The starting design was a helical minibinder of 94 residues, modelled against a DUF1934 domain-containing protein from Planococcaceae. All structures and binding effects described here were computed, and none was measured.

Target sequence: MAQPPTAPVKLKLITTITHKGQKPEKIELWSTGTIMRKRDQVYLQYEEILEDKKMKTTLRFGENDAIIMRNGDIKMRLPFTLHAFQRGHYEAAFGTMPIMTLTKKIAFDEAEDGSNSGRFFVHYELLAGDESVGDYVLELTYTEGTE

Starting design: MEELLRRLRAAANAGKDDFNAAVRAYKEALENREGMSRVELEEAVADGFEAVPALARQVRSLSGGDREEAGRTLRDLKDLLKRLFREVIPKRYF

The binder's third helix lay against target F94, M97 and the region around A128. From the fourth helix, K78 and K82 formed salt bridges with target E131, while F85 rested on a nonpolar patch. The C-terminal loop stretched across the target's strands and ended in binder Y93 and F94. Both chains had a phenylalanine numbered 94.

The first trial, Y93→W in the binder's terminal loop, left predicted affinity about the same. Tryptophan kept the contacts with target L50, I74 and M76 and the backbone hydrogen bond to R70, while trading Y90 for M55. The larger ring seemed to offer no net advantage, and tyrosine stayed.

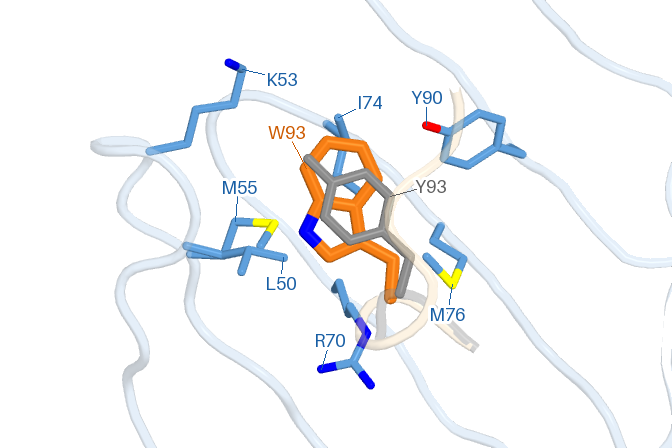
Binder Y93→W is shown near target L50, M55, I74 and M76, with the old side chain gray, the new one orange and target residues blue. Throughout, dashed lines are the polar contacts of just the one model drawn; the text counts only contacts that most of the models share.

K91→Q, in the same loop, was predicted to strengthen binding. Lysine had touched target I17 and formed a salt bridge with E25, whereas glutamine hydrogen-bonded to target Y136. A neutral amide may have suited this spot better than a charge, since exposed salt bridges often contribute little. This variant became the best design so far.

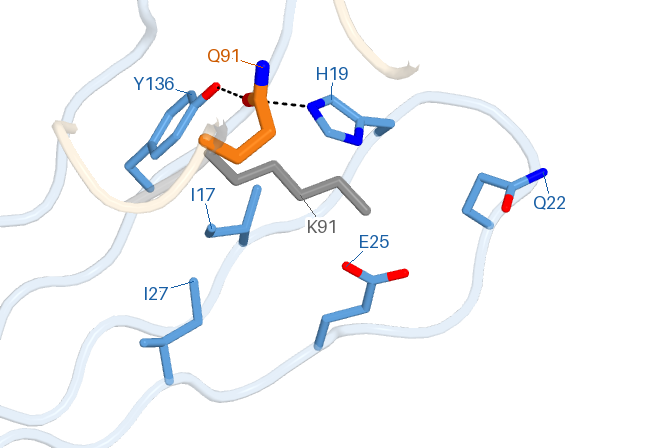
Binder K91→Q is shown with target I17, H19, E25 and Y136.

With E43→R added in the third helix, predicted affinity rose. Arginine lay against target F94 as glutamate had, and also hydrogen-bonded to its backbone; elsewhere, binder F49 gained contact with target M97. Either the new contacts or the reversal of charge could have been responsible. The mutation was carried forward with Q91.

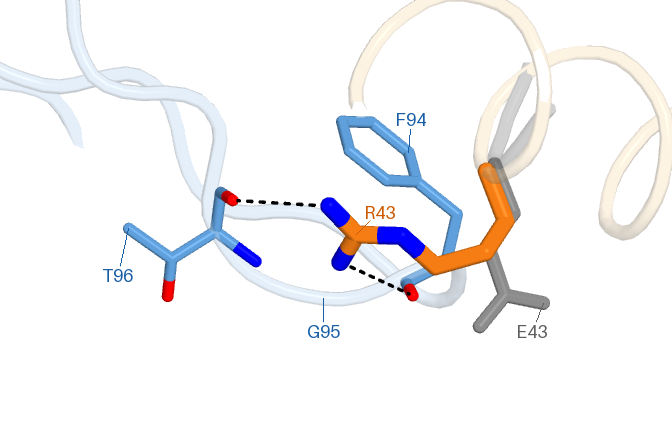
Binder E43→R is shown beside target F94, G95 and T96.

K78→Y, in the fourth helix, was predicted to weaken binding greatly. Tyrosine still touched target E131 and made hydrogen bonds to the D130 side chain and the backbone of A128 and D130, but the salt bridge to E131 was gone. Binder V39, V52 and R86 also lost contacts. The new hydrogen bonds apparently could not replace the charge pair, and lysine was retained.

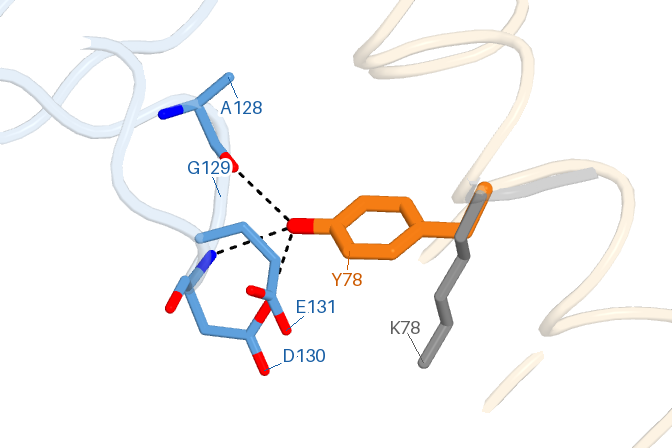
Binder K78→Y is shown near target A128, D130 and E131, with the old binder laid onto the new pose.

The variant carrying F94→N at the binder's last position was predicted to bind more weakly than the best design so far. Phenylalanine had nestled among target M76, L78, Y90, L126 and Y136. Asparagine kept the backbone hydrogen bond to target Y124 but no longer reached M76, L78 or Y90, and neighboring binder Y93 lost some packing too. A small polar group was probably a poor match for this hydrophobic pocket, and it was not kept.

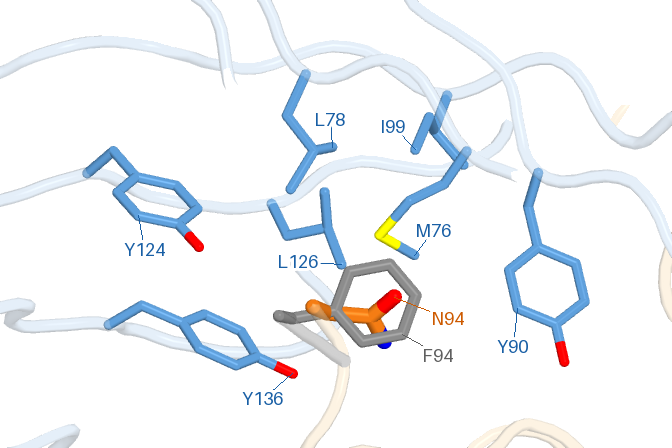
Binder F94→N is shown among target M76, L78, Y90, Y124, L126 and Y136.

Y93→A was predicted to be harmless, though it brought no gain. Removing the ring gave up packing against target L50, M55, I74, M76 and Y90, leaving the backbone hydrogen bond to R70. Tyrosine, tryptophan and alanine all shared that bond and fared alike, suggesting that this side chain mattered less than its contacts implied. The design kept Y93.

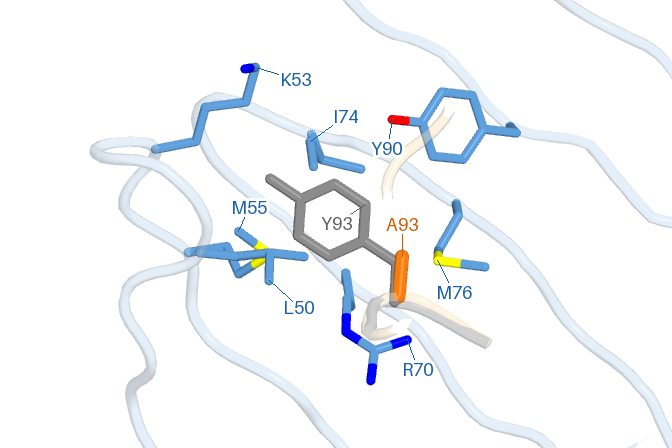
Binder Y93→A is shown with target L50, M55, R70, I74, M76 and Y90.

Q91→L made predicted affinity fall. In the best design so far, glutamine hydrogen-bonded to target H19 and Y136. Leucine leaned on target I17 and H19 and could bond to Y136 only through its backbone, while binder Y93 lost touch with target M55 and M76. Since glutamine outranked both lysine and leucine, the site seemed to prefer a neutral side chain able to form hydrogen bonds. Q91 remained.

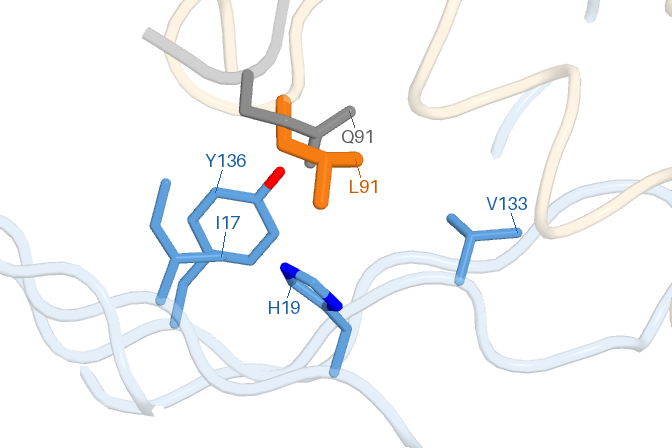
Binder Q91→L is shown near target I17, H19, V133 and Y136.

Back in the third helix, R43→F was predicted to be very harmful. The ring settled against target F94 and G95, but the positive charge and the hydrogen bond to the target backbone disappeared, as did binder A46's contact with target F94. Nonpolar packing here appeared to be a poor substitute for a flexible, charged side chain, and arginine stayed.

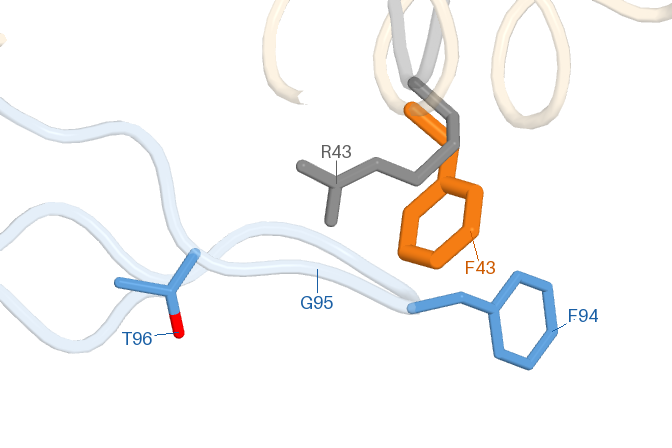
Binder R43→F is shown beside target F94, G95 and T96.

The adjacent mutation E42→Q had little effect on predicted binding and was not adopted. Both side chains rested against target F94. Because glutamate and glutamine are nearly the same shape, the result suggested that the negative charge was dispensable here.

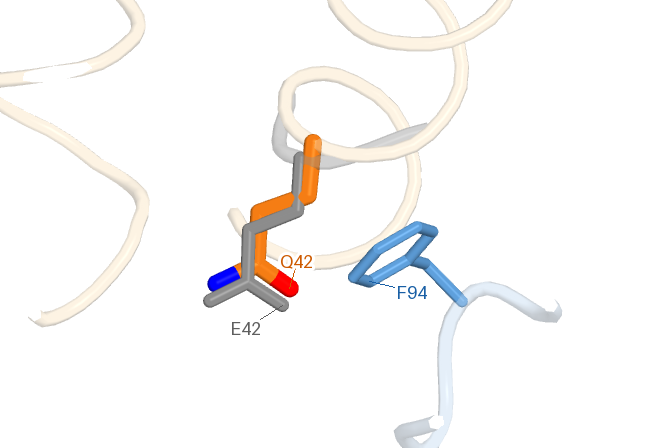
Binder E42→Q is shown next to target F94.

Predicted affinity held steady with R86→Q in the fourth helix. Arginine had lain against target H19 and Q22; glutamine kept the H19 contact and hydrogen-bonded to Q22. This looked like an even exchange between polar side chains on a polar loop, and R86 was left in place.

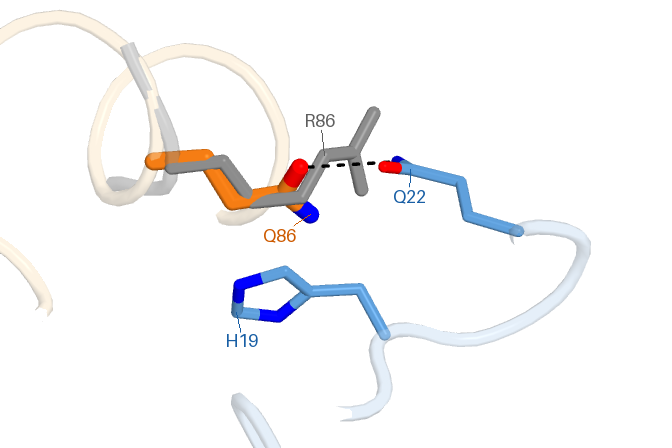
Binder R86→Q is shown with target H19 and Q22.

F94→W at the binder's terminus was predicted to neither strengthen nor weaken binding appreciably. Tryptophan preserved phenylalanine's contacts, including the backbone hydrogen bond to target Y124, and also reached I99. Set beside the asparagine result, this implied that the pocket favored a large hydrophobic group and that phenylalanine was already sufficient. The design was unchanged.

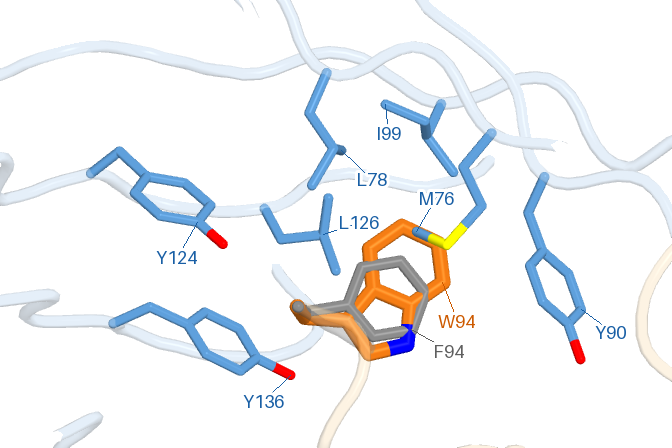
Binder F94→W is shown among target M76, L78, Y90, I99, L126 and Y136.

The R43→K variant was predicted to bind about as tightly as the best design so far. Lysine still lay against target F94 but made no hydrogen bond to its backbone, so that bond was unlikely to explain arginine's advantage over glutamate and phenylalanine. A long, positively charged side chain fitted the whole series better as an explanation. Binder Q91 also lost its contacts with target H19 at no evident cost, hinting that Y136 was its more important partner. R43 was retained.

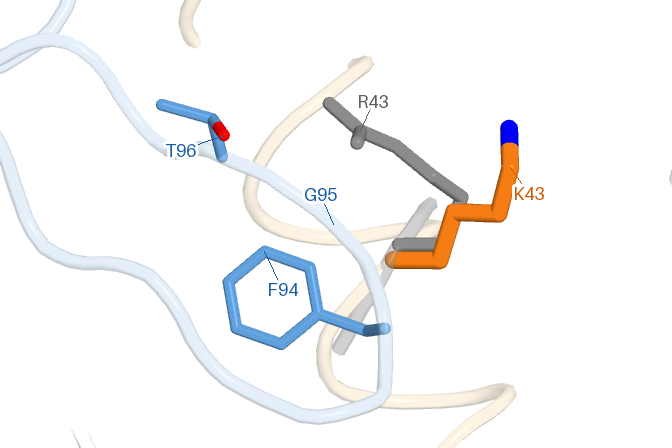
Binder R43→K is shown beside target F94, G95 and T96.

In the fourth helix, F85→W produced no clear change in predicted affinity. Either ring covered target M97, L126 and V133, and tryptophan added a hydrogen bond to Y136. That bond may only have repaid the cost of taking the indole nitrogen out of water. Phenylalanine stayed.

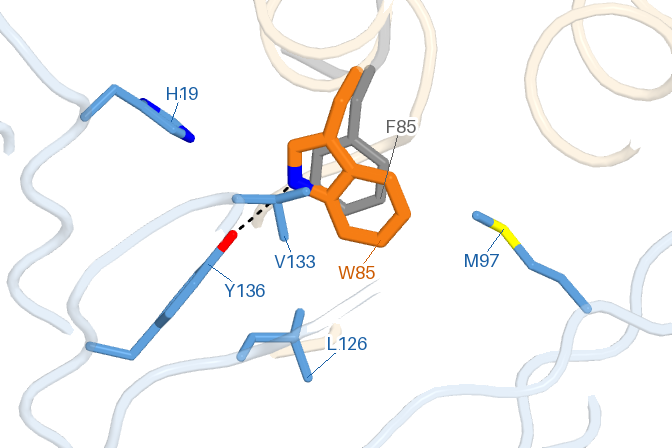
Binder F85→W is shown with target M97, L126, V133 and Y136.

R92→Q, in the terminal loop, was predicted to be neutral for binding and was set aside. Glutamine touched target I27 and L50 just as arginine had. These nonpolar neighbors probably engaged the carbon stem of the side chain and had little use for its charge.

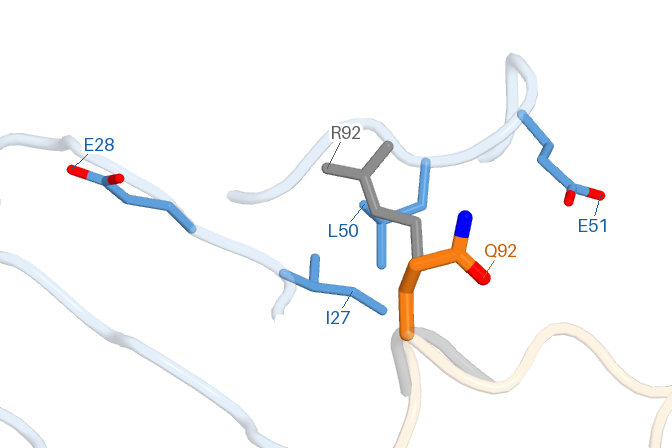
Binder R92→Q is shown near target I27, E28, L50 and E51.

With V52→L in the third helix, predicted affinity was essentially unchanged. Valine had rested against target E131, while leucine only grazed G129 and E131. Extra hydrophobic bulk seemed to find little to hold at this polar edge, and valine was kept.

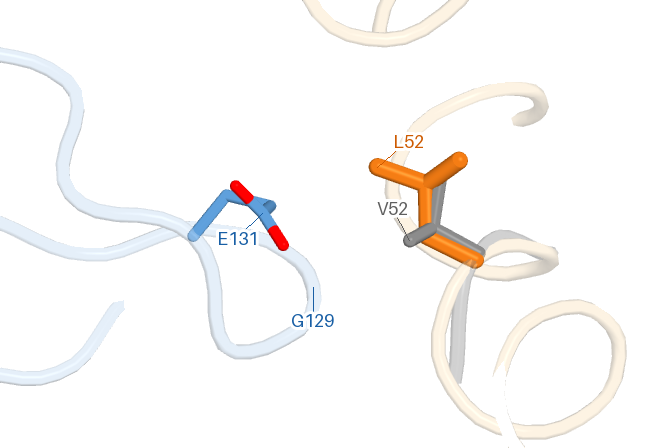
Binder V52→L is shown near target G129 and E131.

The best design overall carried E43→R/K91→Q. It was predicted to bind far more tightly than the starting design, and its interface was modelled with confidence.

Final design: MEELLRRLRAAANAGKDDFNAAVRAYKEALENREGMSRVELERAVADGFEAVPALARQVRSLSGGDREEAGRTLRDLKDLLKRLFREVIPQRYF

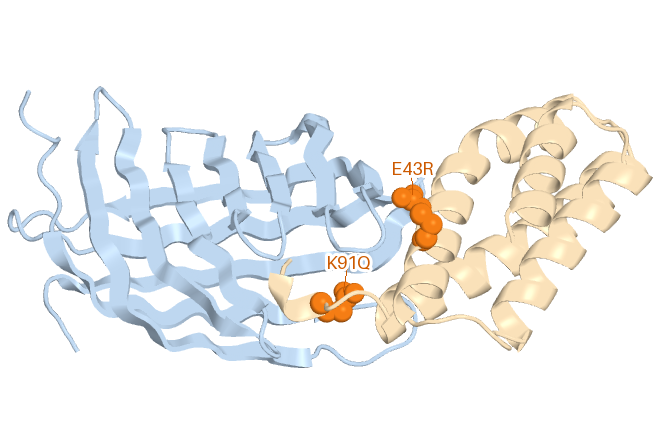
The whole final complex is shown with the target pale blue, the binder pale orange and the changed side chains, R43 and Q91, as orange spheres.

Against this target, the predictions favored a hydrophobic anchor supported by well-placed polar and charged groups. Binder position 94 did best with a large aromatic ring in the pocket around target M76, L78, Y90 and L126, and position 91 with a neutral amide near target Y136. They also favored arginine or lysine at binder position 43, beside the target's F94 loop, and lysine at 78, paired with target E131.

Binder positions 42, 52, 85, 86, 92 and 93 tolerated the mutations tried, although only aromatic rings were compared at 85. The choices to avoid, by these predictions, were glutamate or phenylalanine at 43, tyrosine in place of the charge at 78, lysine or leucine at 91, and a small polar side chain at 94.